The target is an SRPBCC family protein from Pseudonocardiaceae, with the sequence: MADGEPLVEVSAVVTTSPEAVWARVLQVLRGAGTGYVTLEVDEVRRAAAIQGGWWYRGEWRVDAVGDGARLTHRVRNVARRGRWAVPLANRLFIGYRQRVEREFAAFVADLPG

The starting nanobody, numbered sequentially along its chain, is: QLQLVESGGGLVQAGGSLRLSCTASGRVYLMGWFRQGPGKEREFVASIDWDGGLIYYADSVKGRFTISRDNAKNTLYLQMNSLKSEDTAVYYCAKIYPSLLPFSKPTPDSVDVWGKGTRVTVSS

Predicted structure:
């Protein structure tokens, strides 16, 4: 069952230029540790995704807003097998949504500016 | 330019305790400690965000090390208890780019600014 709604969606509008935000996003994603299957990058749309081996798909998008940018991050469940277990595992990881929200806020706060 | 200066390293007996400090020249949202043992690459030890809401530890130090900070002094601490010989390393304070990846611990590639390092030697 494909689900278009993300498990978590966070967004912020910042005064940092779209180019600078995008560069930081790529720096962090390319510096990520092991365990990821695929990093997808669309330089034209300034969109990126990390696809894990089971259920995780993380998406990032940078849109221009005036001289600044809108950064959006979405986390999706894309599991084809064991899809029912992801909601159970997420309950066992209490505060997962809250952790994503706090880490996003930290990323935004650290942008050059 | 942001600067990070560590202190508190030294020689300590196995089982002992040591507290490291790191003073930053400005505000840093996500700070942490890395270490480099003899013949090894730098590895993540612990990190803490501004208000202590996000604290992470490497598995090898959980329960033995405690990270904390004093934002009024721009100072980061690492309390190291129950020290083992494998804790021998140069310990580096770091300003860390906040993670966008919930399954990854910070790596050296996640670091914006490194401190000079302070040496910890654990003898048996």
């Amino acid at each position: 069952m494909a689900d278009g709604e993300p498990l978590v969606e966070v967004s912020a509008v910042v005064t940092t230029s779209p180019e600078a935000v995008w560069a930081r996003v790529l720096q962090v994603l390319r510096g990520a540790g092991t365990g990821y299957v695929t990093l997808e990058v669309d330089e034209v749309r300034r969109a990126a995704a990390i696809q894990g081996g089971w259920w995780y798909r993380g998406e990032w998008r940078v849109d221009a807003v005036g001289d600044g940018a809108r950064l959006t991050h979405r986390v999706r469940n894309v599991a084809r097998r064991g899809r029912w277990a992801v909601p159970l595992a997420n309950r066992l990881f209490i505060g997962y949504r809250q952790r994503v929200e706090r880490e996003f806020a930290a990323f935004v706060a650290d942008l050059p500016g | 330019q942001l600067q990070l200066v560590e202190s508190g390293g030294g020689l300590v007996q196995a089982g002992g305790s040591l507290r490291l400090s790191c003073t930053a020249s400005g505000r840093v949202y996500l700070m942490g400690w890395f270490r480099q043992g003899p013949g090894k690459e730098r590895e993540f030890v612990a990190s803490i965000d501004w208000d202590g809401g996000l604290i992470y530890y490497a598995d090898s130090v959980k329960g033995r090390f405690t990270i904390s900070r004093d934002n009024a002094k721009n100072t980061l601490y690492l309390q190291m208890n129950s020290l083992k010989s494998e804790d021998t390393a140069v310990y580096y304070c770091a300003k860390i780019y906040p993670s966008l990846l919930p399954f990854s611990k910070p790596t050296p590639d996640s670091v914006d600014v490194w401190g000079k390092g302070t040496r910890v030697t654990v003898s048996s």

All structures and binding outcomes described here are computational predictions rather than measurements.

The first mutant, G53Q, replaces a binder glycine that only grazes target R102. Predicted binding is unchanged, and the starting design remains the reference. The glutamine rests against R102, but binder L54 loses its contact with that arginine, so one contact may simply substitute for another.

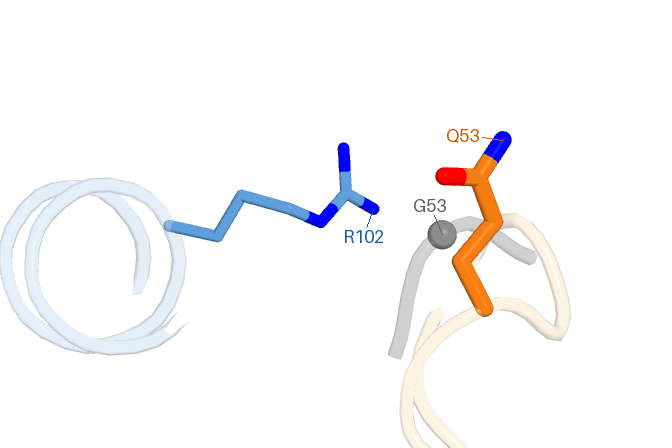
G53Q beside target R102, with the old side chain in gray, the new in orange and the target's residues in blue. In every panel, a dashed line is a polar contact in that particular model; only those that persist from model to model count as bonds in the text.

In I96R+L100F, the original isoleucine has no steady partner, while the leucine lies against target V28, W60 and F107. The pair is predicted to boost binding and becomes the reference. R96 forms a salt bridge with target E103, and F100 contacts target V28, W60 and E103, with a backbone hydrogen bond to target Y56. Both charge pairing and fuller occupation of a hydrophobic pocket could contribute.

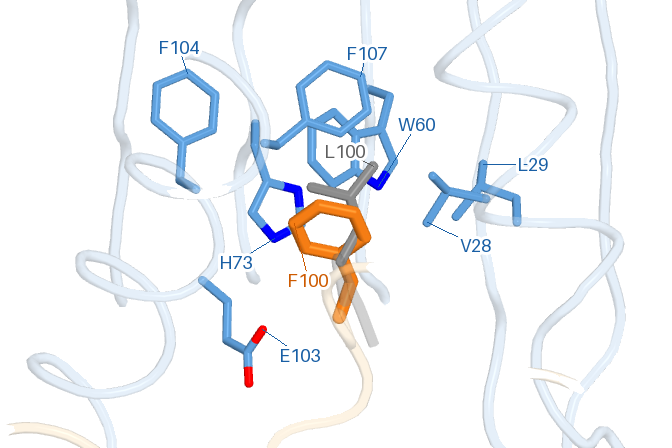
L100F among target V28, W60, E103 and F107.

L54H alters a leucine that lies along target R99, R102 and E103. Predicted affinity decreases. The histidine hydrogen bonds to R102 but leaves E103, which also loses its hydrogen bond with binder Y56. Leucine may better fit the aliphatic stems of these charged residues.

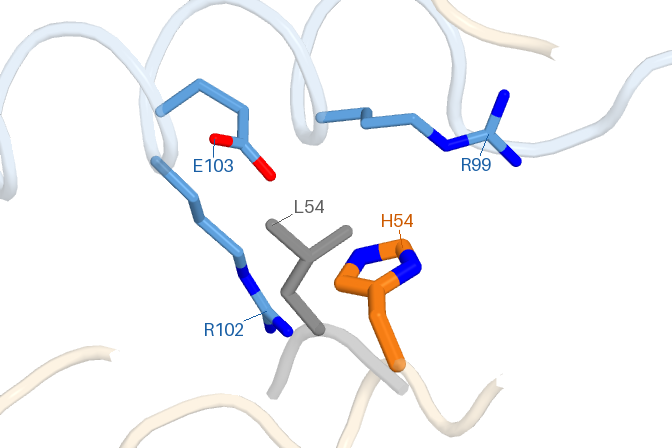
L54H with target R99, R102 and E103.

Y29D+P98N changes a tyrosine touching target A109 and a proline touching target E103 and F107. The mutant is predicted to be strongly deleterious. It cannot be placed confidently on the target, so its contacts are unknown. Lost nonpolar surface or a more flexible loop could be responsible.

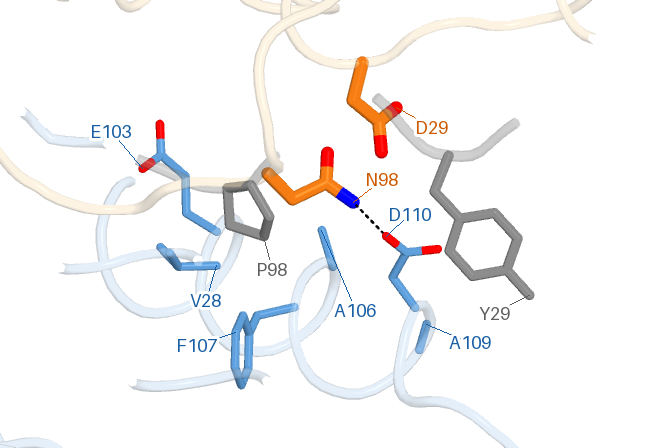
Y29D+P98N with target E103, F107 and A109.

L54E puts an acid in place of the leucine contacting target R99, R102 and E103. It is expected to reduce affinity. The glutamate retains only R99, and target E103 loses its bonds to binder Y56, R96 and S99. Charge repulsion is plausible, although histidine also disturbed this region, suggesting that leucine's packing itself matters.

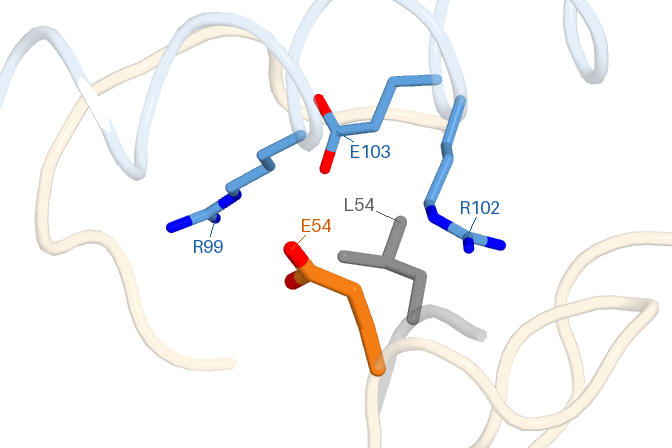
L54E with target R99, R102 and E103.

D109Y replaces an aspartate that lightly brushes target G31. The mutation is predicted to be neutral and is not retained. Tyrosine makes the same marginal contact, so its ring apparently finds little to engage.

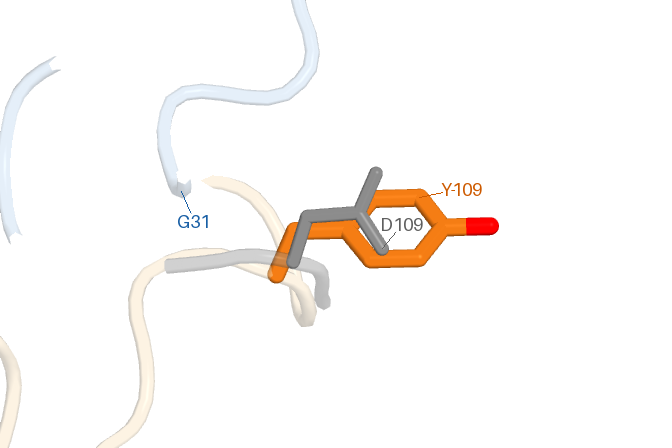
D109Y near target G31.

D112E lengthens an acidic side chain lying near the like-charged target D110. Predicted binding is improved, and the mutation joins I96R+L100F in the reference. E112 remains close to that aspartate but forms a salt bridge with target R24, probably because the extra methylene brings the arginine within reach.

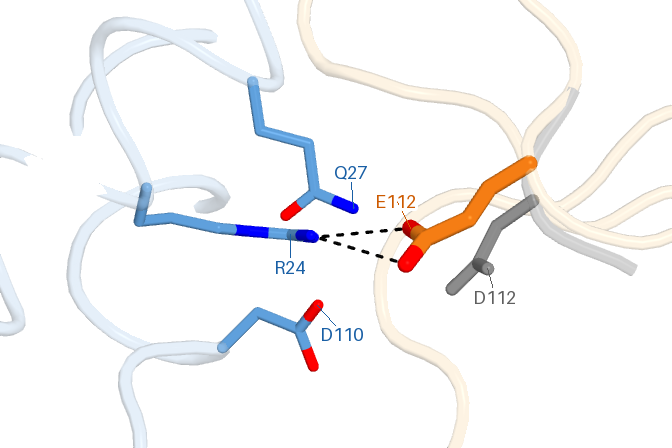
D112E with target R24, Q27 and D110.

R96G+D109Y replaces the arginine paired with target E103 and the aspartate bordering target G31. Predicted affinity decreases sharply, and no reliable binding orientation emerges. Because D109Y alone was neutral in the preceding reference, R96G is the likelier cause: glycine cannot form the salt bridge and may loosen the loop.

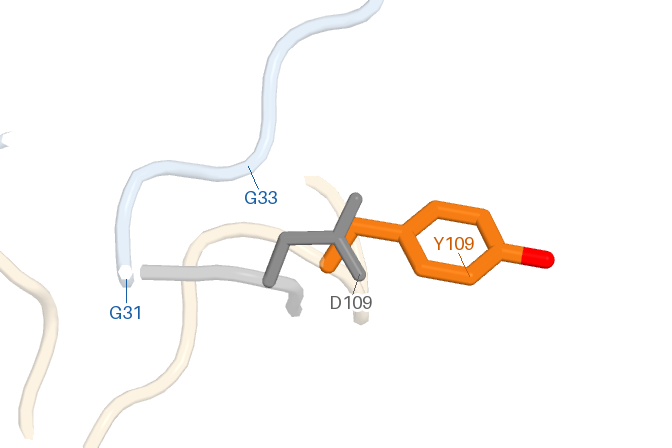
D109Y near target G31 and G33.

In W50R+F100L, the tryptophan has no stable target contact, whereas the phenylalanine sits against target V28, L29, W60 and F107. The combination is predicted to diminish binding. R50 also finds no partner, and L100 touches target L29, I50 and W60 but not V28 or F107. This fits a preference for the larger ring, although an effect of W50R cannot be excluded.

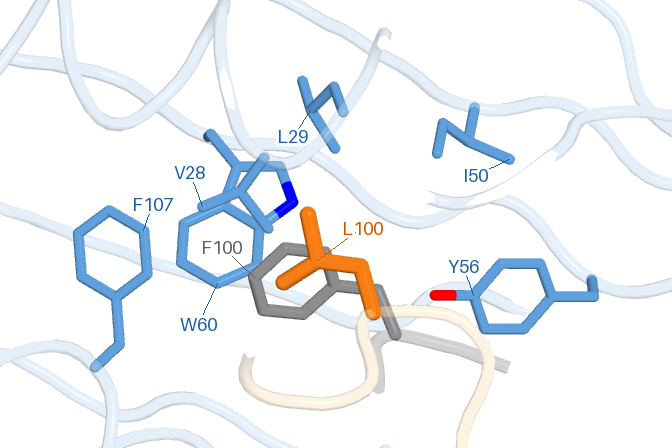
F100L among target V28, L29, I50, W60 and F107.

S104F+S110Y exchanges two serines, the first without a steady contact and the second just reaching target G31. The mutant is expected to enhance affinity greatly, and both mutations enter the reference. Binder F104 lies against target R99 and binder Y110 against target A32, while binder W50 now meets target R102 and A106. The rings probably extend the buried surface, perhaps with a cation–π interaction at R99, but their separate contributions are unresolved.

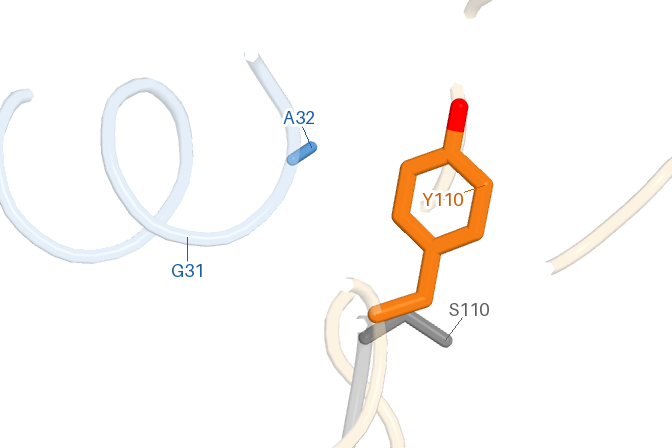
S110Y beside target G31 and A32.

R96L+D109N changes the arginine bridging to target E103 and an aspartate that now hydrogen bonds to target T34. Predicted binding is markedly reduced. L96 has no lasting contact, N109 only skims target G31 and A32, and binder S99 loses its backbone hydrogen bonds to target R99 and E103. The result again suggests a need for R96, though losing T34 may also count.

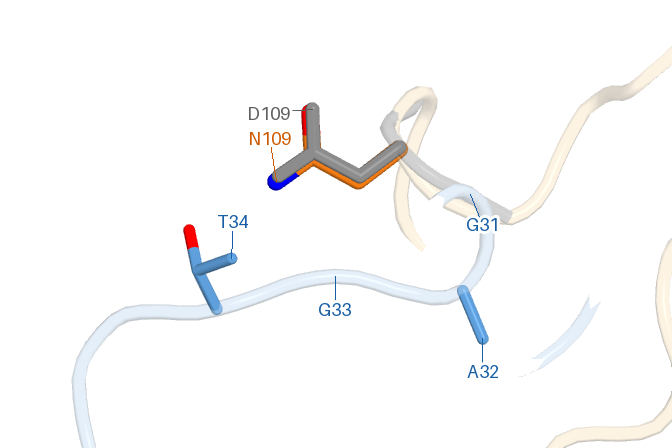
D109N with target G31, A32 and T34.

Y97D replaces a tyrosine resting on target Q27, V28 and G31. It is predicted to diminish binding substantially. The nanobody shifts on the target, leaving D97 against target L92 and separating binder W50 from target R102 and A106. A small, charged side chain presumably cannot cover the helical surface as the ring does.

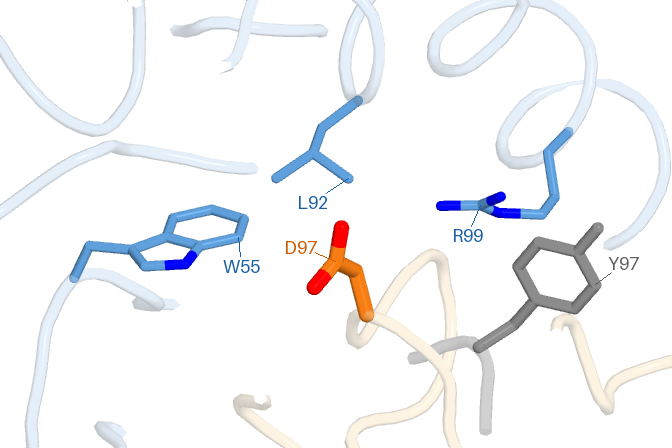
Y97D with target W55, L92 and R99, the old binder superposed on the new pose.

In L101W+P102A, both original residues touch target Y56 and make backbone hydrogen bonds to target R99, and the proline also meets target W55. The pair is predicted to be deleterious. W101 trades Y56 for target T34 and V37, A102 keeps the proline's partners, and binder W50 loses its packing. Added bulk or lost rigidity may alter how the loop sits.

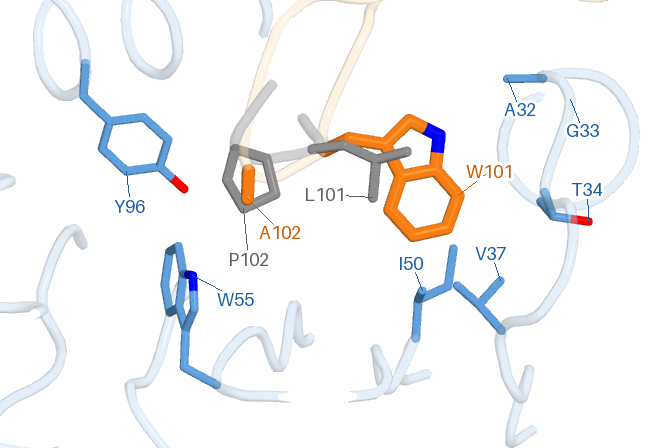
L101W+P102A among target T34, V37 and W55.

F103M alters a phenylalanine in contact with target F93. Predicted binding is unchanged, and the reference stands. Methionine gives up F93 and scarcely reaches target R99, suggesting that the aromatic contact contributes little.

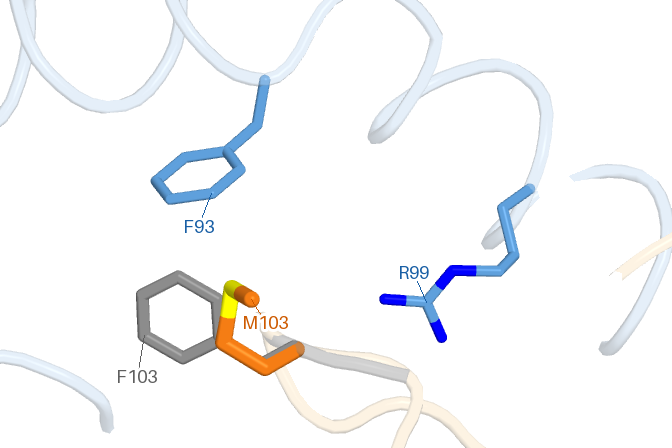
F103M with target F93 and R99.

Y97S+F100I replaces the tyrosine on target Q27, V28 and G31 and the phenylalanine now seated against target W60, H73, E103 and F104. Predicted affinity decreases steeply. S97 only grazes target R24, while I100 contacts target L29, A32, I50 and W60 and lacks the former backbone hydrogen bonds to target Y56 and Y96. Earlier substitutions at both positions suggest that either lost ring could matter.

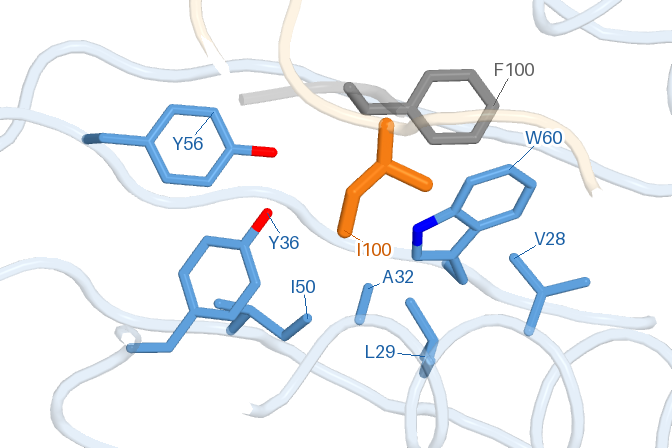
F100I among target L29, A32, I50, Y56 and W60.

G53D+L101E changes the glycine bordering target R102 and the leucine against target Y56. The mutant is predicted to be neutral and is not carried forward. D53 forms a salt bridge with R102, but binder D49 loses its own, and E101 keeps only the backbone hydrogen bond to target R99. Gains and losses may cancel.

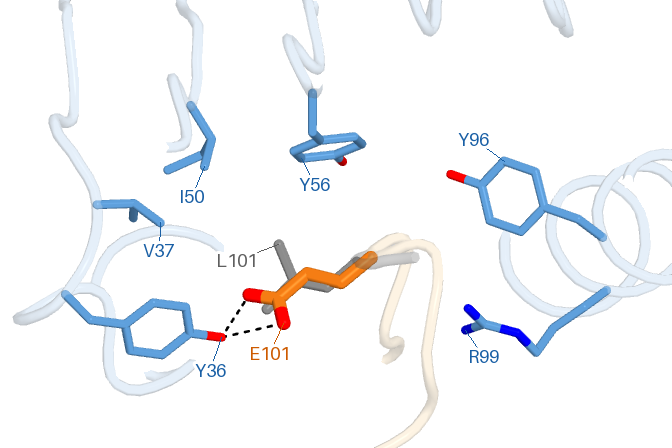
L101E with target Y56, Y96 and R99.

The best design overall carries I96R+L100F+S104F+S110Y+D112E. Its interface is modelled with confidence, and its predicted binding is greatly improved over the start.

Its sequence is: QLQLVESGGGLVQAGGSLRLSCTASGRVYLMGWFRQGPGKEREFVASIDWDGGLIYYADSVKGRFTISRDNAKNTLYLQMNSLKSEDTAVYYCAKRYPSFLPFFKPTPDYVEVWGKGTRVTVSS

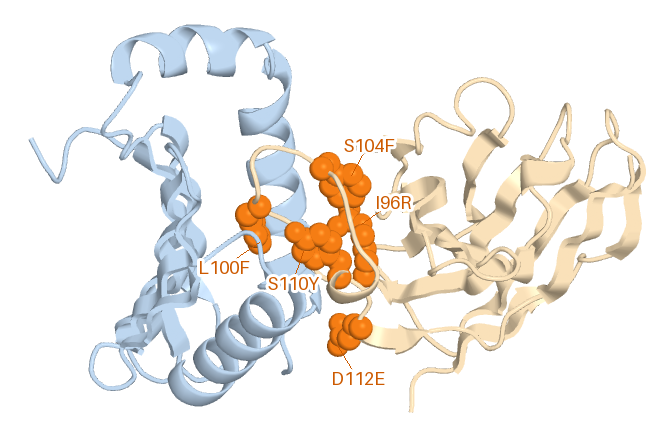
The final complex, with the target in pale blue, the binder in pale orange and side chains that differ from the start as orange spheres.

Against this target, the predictions favor a long binding loop that combines aromatic packing with well-placed charges. The binder's Y97 covers the target helix at Q27, V28 and G31, its P98 meets target F107, and its F100 occupies the pocket around target W60. Aromatic rings at binder positions 104 and 110, tested only together, extend the interface to target R99 and A32. Around this core, the preferred binder offers arginine at 96 to target E103, glutamate at 112 to target R24 and leucine at 54 to target R99 and R102. It also retains the salt bridges from D49 and D51 to target R102 and from K95 to target D110.

The predictions disfavor small polar residues at binder position 97 and histidine or glutamate at 54. Paired mutations argue, less directly, against removing R96, placing an aliphatic residue at 100, or replacing the prolines at 98 and 102. Additional contacts with target R102 from binder position 53 show no predicted gain.